# Nanobody mutations against an AraC family regulator

The target was an AraC family transcriptional regulator from Betaproteobacteria.

Target sequence: MTLYSTFEAFKAAAEEEGFDEVLVREWGPLHETAEHEHPFDVRAQMVSGDFWLTLNGQTQHLKPGDTFRVPRHTRHSEKYGPAGATFWAARAN

Starting nanobody, numbered sequentially along the chain: QVQLVESGGRLVQTGGSLRLSCAASGDTSSVNAMGWFRQAPGKEREFVAAIILSDGSTYYADSVAGRFTISRDNAKNTVALQMNSLKPEDTAIYYCAAVVNLGGRSTFAYWGQGTQVTVSS

In silico complex, binder last:
Amino acid sequence: MTLYSTFEAFKAAAEEEGFDEVLVREWGPLHETAEHEHPFDVRAQMVSGDFWLTLNGQTQHLKPGDTFRVPRHTRHSEKYGPAGATFWAARAN
Amino acid sequence: QVQLVESGGRLVQTGGSLRLSCAASGDTSSVNAMGWFRQAPGKEREFVAAIILSDGSTYYADSVAGRFTISRDNAKNTVALQMNSLKPEDTAIYYCAAVVNLGGRSTFAYWGQGTQVTVSS
Repeated sequence: MTLYSTFEAFKAAAEEEGFDEVLVREWGPLHETAEHEHPFDVRAQMVSGDFWLTLNGQTQHLKPGDTFRVPRHTRHSEKYGPAGATFWAARAN
Repeated sequence: QVQLVESGGRLVQTGGSLRLSCAASGDTSSVNAMGWFRQAPGKEREFVAAIILSDGSTYYADSVAGRFTISRDNAKNTVALQMNSLKPEDTAIYYCAAVVNLGGRSTFAYWGQGTQVTVSS
């Protein structure tokens, strides 16, 4: 998996791969979500903080430099660490 | 409008134990979590521990994991920090903090005035 040092590089690569929405997502300390899903694919790169993503019956602890995907219509839940987290997200709508 | 008042800070010897308490008052309905930070002289404030009020999940800094335990008394809006096996590097002002959710964003929005913990060699 290619890791990017800037948001601009991440965004350019994601757009070339056909992602149509590329965002910086910032999450506050100790934020949690219930299990949910969304109608778009996500590919993301962790930038700072800690994120626990639960999907497909497994929980990943994601740290800066880790990447993750959430395919459309996949049920998942989220927990964020005491420093929150920032990740770059590419969406395919 | 949340007020946080810490208590329990004092001088203890290396290897000793101490229990800090933080009482929350006011409109606590938006408080998602409570926790502790500390600041030693000449250092930046650092996270120590937190507890999620809805499910009791706990988080600890690596430097205190296994030695400190955070707990909550739901009936009193009080959190406690049990500190065991204290070391001189645990010397700091300990601050209670409360997390609120603002439109899907969480932040440590309320802070106490701090309580001094001093661990002597």

All structures and effects on binding described here were computed, not measured.

## CDR3 beside target His31

The first candidate, p.Asn101Gln in CDR3, was predicted to stabilize the complex. Asn101 had only grazed target His31, whereas glutamine packed against it and hydrogen-bonded to the backbone of target Glu32, probably because its extra methylene extended the amide's reach. Binder Asn32 also gained a hydrogen bond to the target's Leu30 backbone, and binder Asp55 no longer sat near the like-charged Glu32. This became the parent sequence.

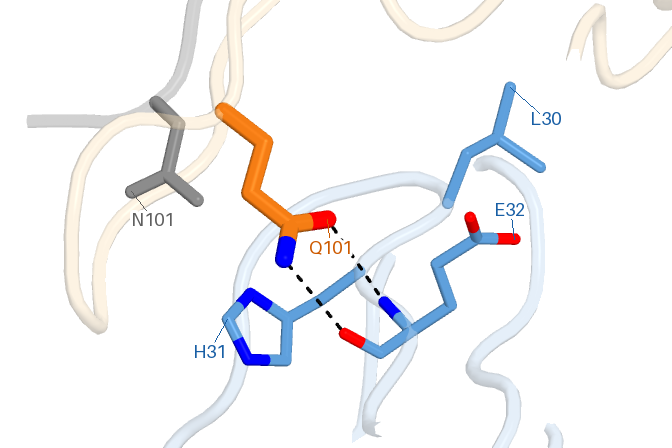
The p.Asn101Gln site near target Leu30, His31 and Glu32, with the old side chain gray, the new one orange and target residues blue. Throughout, dashed lines are the polar contacts of just the one model drawn; some don't hold up in repeat predictions, and the text doesn't count them.

Further along CDR3, p.Ser106His was predicted to destabilize the complex. Serine had hydrogen-bonded to the backbone of target Gly28 and Pro29 while packing on His31. Histidine kept only the packing, and binder Gln101 lost its contacts too, suggesting that the ring was too bulky here.

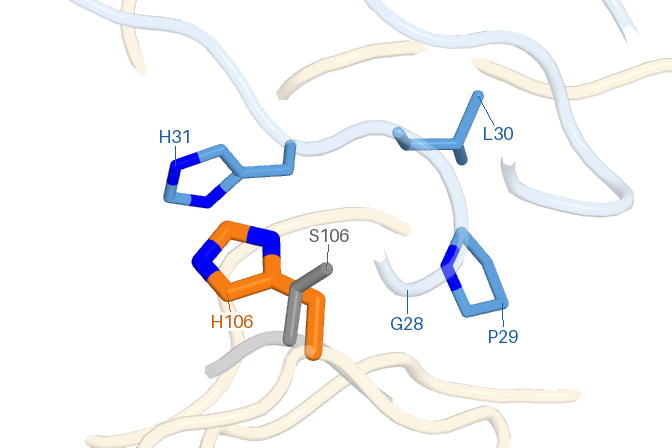
The p.Ser106His site with target Gly28, Pro29, Leu30 and His31.

For p.Gly104Pro, also in CDR3, the prediction was strong destabilization. Glycine had scarcely met target His31; proline packed on Trp27 and His31 and formed a backbone hydrogen bond with Gly28. However, binder Asn32 and Ala33 lost their contacts with target Leu30, and binder Ser54 its hydrogen bond to Glu32. The rigid proline may have gained local contacts by disturbing the wider fit.

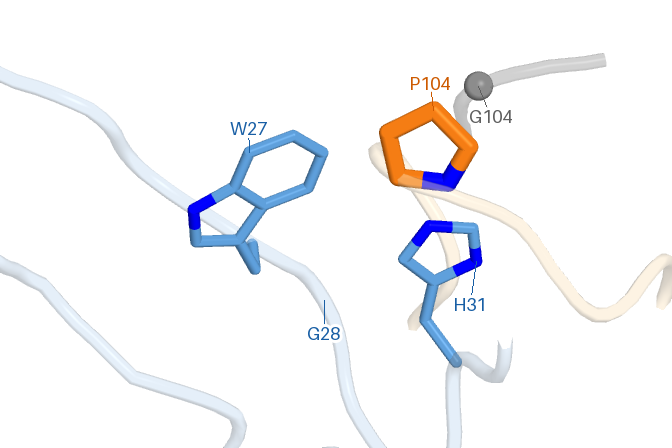
The p.Gly104Pro site with target Trp27, Gly28 and His31.

The p.Gln101His candidate was predicted to be less stable in complex than the parent sequence. Histidine only brushed target His31 and lacked the hydrogen bond to the Glu32 backbone. Its ring presumably could not place a polar group where the flexible glutamine had.

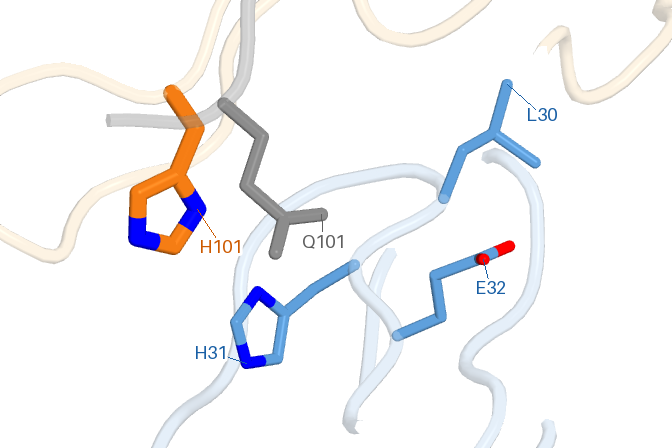
The p.Gln101His site with target Leu30, His31 and Glu32.

Predicted stability was essentially unchanged by p.Arg105Lys in CDR3. Both positively charged side chains made only glancing contact with target His31, and the parent sequence kept arginine.

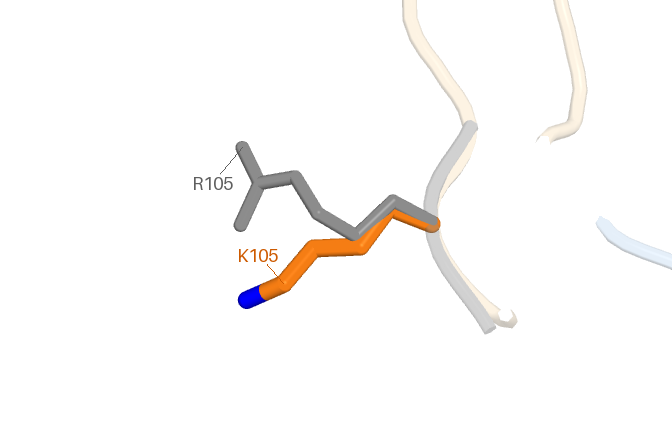
The p.Arg105Lys site, with no target residue near enough to be drawn.

## CDR3 around target Pro29

The CDR3 mutation p.Phe108Ala was predicted to destabilize the complex severely. Phenylalanine had packed on target Pro29, and with alanine no reliable binding arrangement emerged. Aromatic rings pair well with proline, and a methyl group probably could not replace that surface.

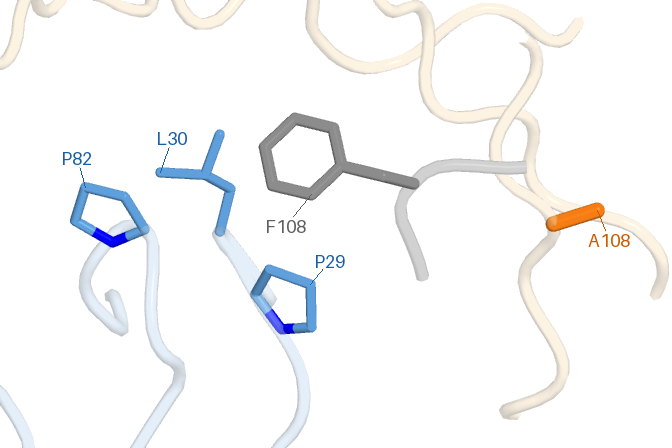
The p.Phe108Ala variant overlaid on the parent pose, with target Pro29, Leu30 and Pro82.

Next door, p.Thr107Ser had no appreciable effect on predicted stability. Either residue barely reached target Pro29, so the methyl group seemed to contribute little. Threonine stayed.

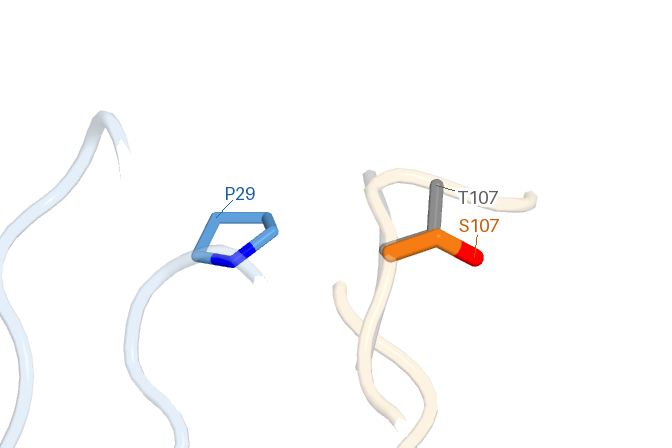
The p.Thr107Ser site with target Pro29.

Marked destabilization was predicted for p.Ser106Val. The model could not place this nanobody with confidence, leaving no new contacts to inspect. Valine is branched and has no hydroxyl, so it likely suited neither the space nor the target backbone groups at Gly28 and Pro29 that serine had engaged.

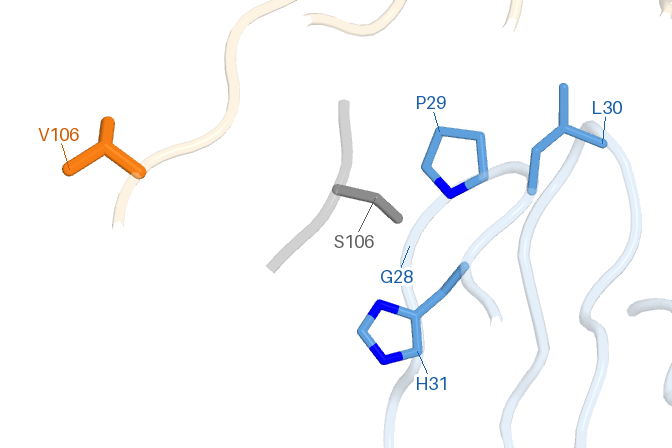
The p.Ser106Val variant overlaid on the parent pose, with target Gly28, Pro29, Leu30 and His31.

At the same position, p.Ser106Asn left predicted stability about level. Asparagine packed on target Gly28 and Pro29 rather than His31, and its backbone partners for hydrogen bonding were Pro29 and Leu30. Other contacts were traded across the interface. Together, these variants suggested that position 106 needed a compact polar side chain. Serine was retained.

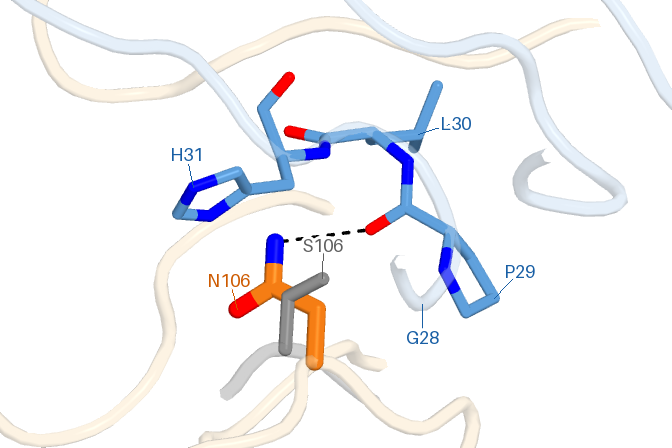
The p.Ser106Asn site with target Gly28, Pro29, Leu30 and His31.

## CDR3 along target Pro29 to Glu32

With p.Gln101Thr, the complex was predicted to lose stability. Threonine made no consistent target contact in place of glutamine's hold on His31 and Glu32, probably because it was too short. Binder Asn32 and Ser106 also lost their hydrogen bonds to the target backbone.

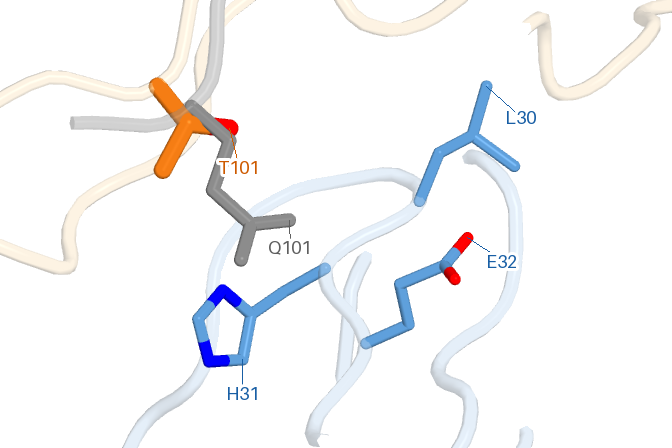
The p.Gln101Thr site with target Leu30, His31 and Glu32.

Near the start of CDR3, p.Val99Tyr was predicted to destabilize the complex greatly. Valine had lightly touched target Pro29 and Leu30, while tyrosine yielded no dependable model of the bound state. There may have been too little room for an aromatic ring.

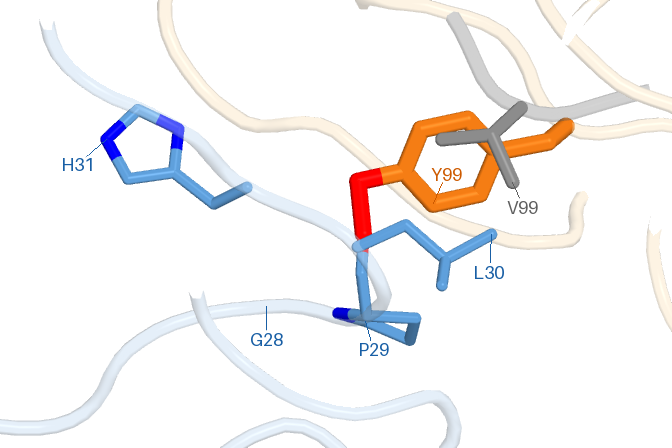
The p.Val99Tyr site with target Gly28, Pro29, Leu30 and His31.

The p.Val99Asn mutation was predicted to stabilize the complex. Asparagine turned valine's light touch into packing on target Leu30 and a hydrogen bond to the Pro29 backbone, apparently supplying a polar group without much added bulk. Binder Ser106 exchanged its hydrogen bond to target Gly28 for packing, and binder Asp55 again lay near target Glu32, but the gain seemed to outweigh these shifts. This candidate became the parent sequence.

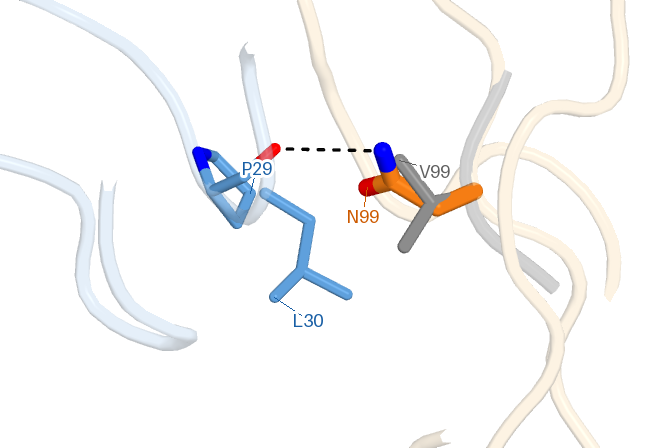
The p.Val99Asn site with target Pro29 and Leu30.

On that background, the reversion p.Gln101Asn was predicted to destabilize the complex sharply. The shorter side chain only skimmed target His31 and lost the hydrogen bond to the Glu32 backbone. Since both residues carry an amide, reach was the likely difference.

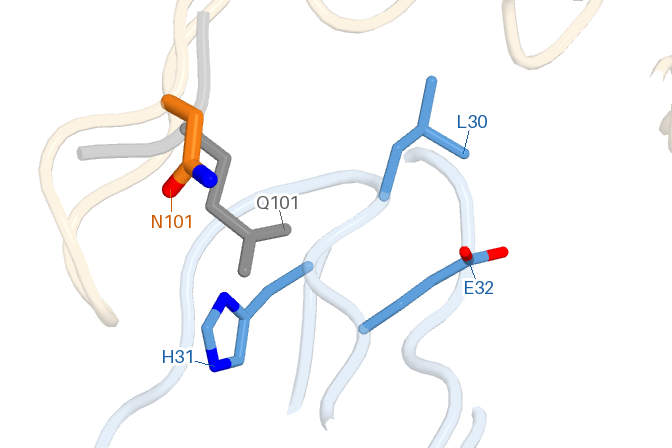
The p.Gln101Asn site with target Leu30, His31 and Glu32.

## CDR2 and CDR3 around target Leu30 and Lys79

In CDR2, p.Ser57Thr was predicted neither to stabilize nor to destabilize the complex noticeably. Serine by then had only marginal contact with target Lys79, as did threonine, and the mutation was not carried forward.

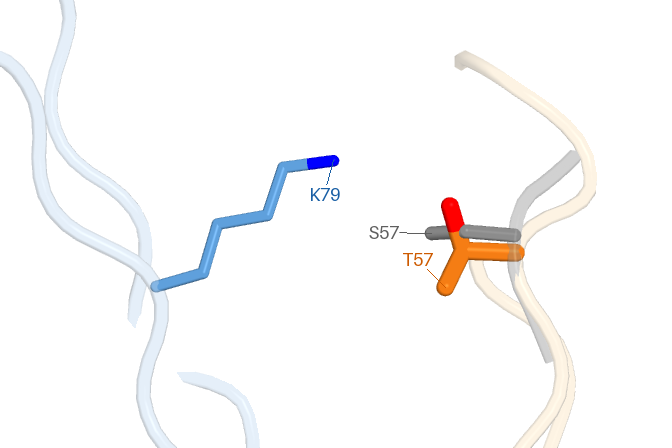
The p.Ser57Thr site with target Lys79.

A large loss of stability was predicted for p.Asn99Trp in CDR3. Asparagine had engaged target Pro29 and Leu30, but tryptophan gave no trustworthy placement of the nanobody. Like the tyrosine result, this pointed to a confined site.

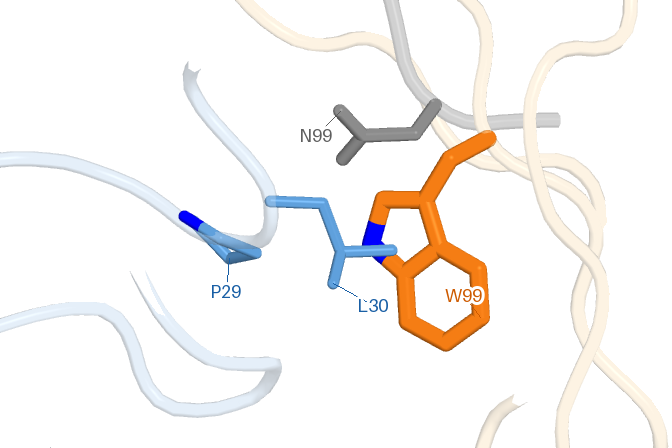
The p.Asn99Trp site with target Pro29 and Leu30.

The p.Phe108Leu candidate was predicted to destabilize the complex heavily. Phenylalanine had packed on both Pro29 and Leu30 of the target in this parent sequence, and the leucine variant's binding mode was left uncertain. Taken with alanine, this implied that hydrophobicity alone was insufficient and that the broad, flat ring mattered.

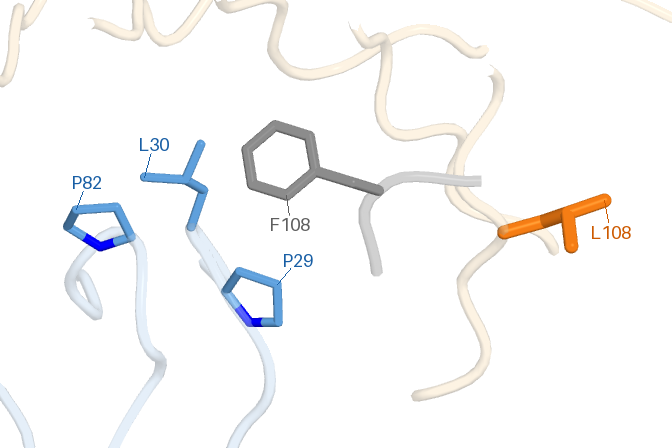
The p.Phe108Leu variant overlaid on the parent pose, with target Pro29, Leu30 and Pro82.

Stabilization was predicted for p.Ile52Leu in CDR2. Isoleucine had packed on target Leu30; leucine kept that contact and also reached Glu32 and Lys79, perhaps because branching farther from the backbone fitted their aliphatic portions better. Binder Asn32 gained a hydrogen bond to target Glu32, binder Asp55 was no longer close to that acid, and binder Ser106 regained its hydrogen bond to target Gly28. The mutation was kept.

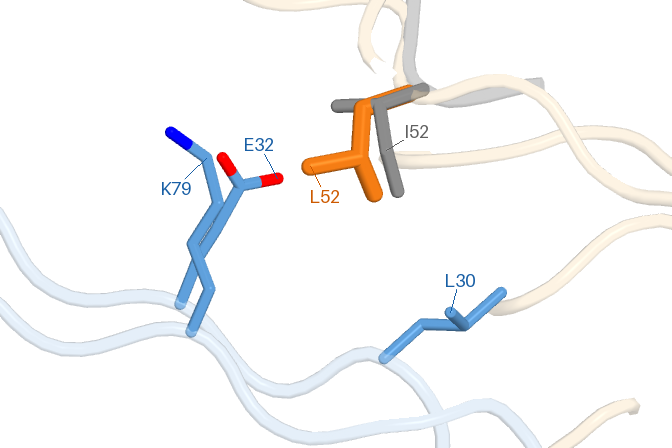
The p.Ile52Leu site with target Leu30, Glu32 and Lys79.

## The full interface

The best design combined p.Ile52Leu, p.Val99Asn and p.Asn101Gln. It was predicted to form a far more stable complex than the starting nanobody, with a confidently modelled interface.

Final sequence: QVQLVESGGRLVQTGGSLRLSCAASGDTSSVNAMGWFRQAPGKEREFVAAILLSDGSTYYADSVAGRFTISRDNAKNTVALQMNSLKPEDTAIYYCAANVQLGGRSTFAYWGQGTQVTVSS

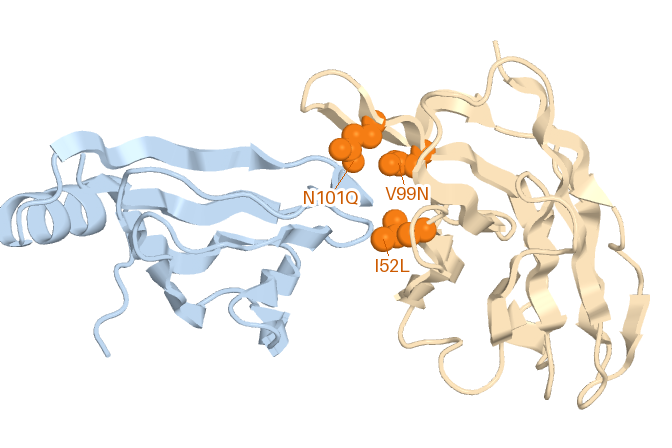
The whole final complex, with the target pale blue, the binder pale orange and side chains that differ from the start as orange spheres.

The predictions favored a binder that hydrogen-bonded to the target's backbone from Gly28 to Glu32 with polar side chains of the right length: asparagine at 99, glutamine at 101, and serine or asparagine at 106. They also favored phenylalanine at 108 against target Pro29 and Leu30, and leucine at 52 across target Leu30, Glu32 and Lys79.

Other binder contacts supported the model but were not tested by mutation. Asn32 and Ser54 hydrogen-bonded to target Glu32, Asp55 formed a salt bridge with Lys79, Ala33 packed on Leu30, Phe47 on Pro82, and Tyr59 on Leu30, Trp52 and Pro82.

Binder positions 57, 105 and 107 tolerated conservative swaps. The predictions argued against large aromatics at 99, shorter side chains or histidine at 101, proline at 104, histidine or valine at 106, and small or aliphatic replacements for the ring at 108.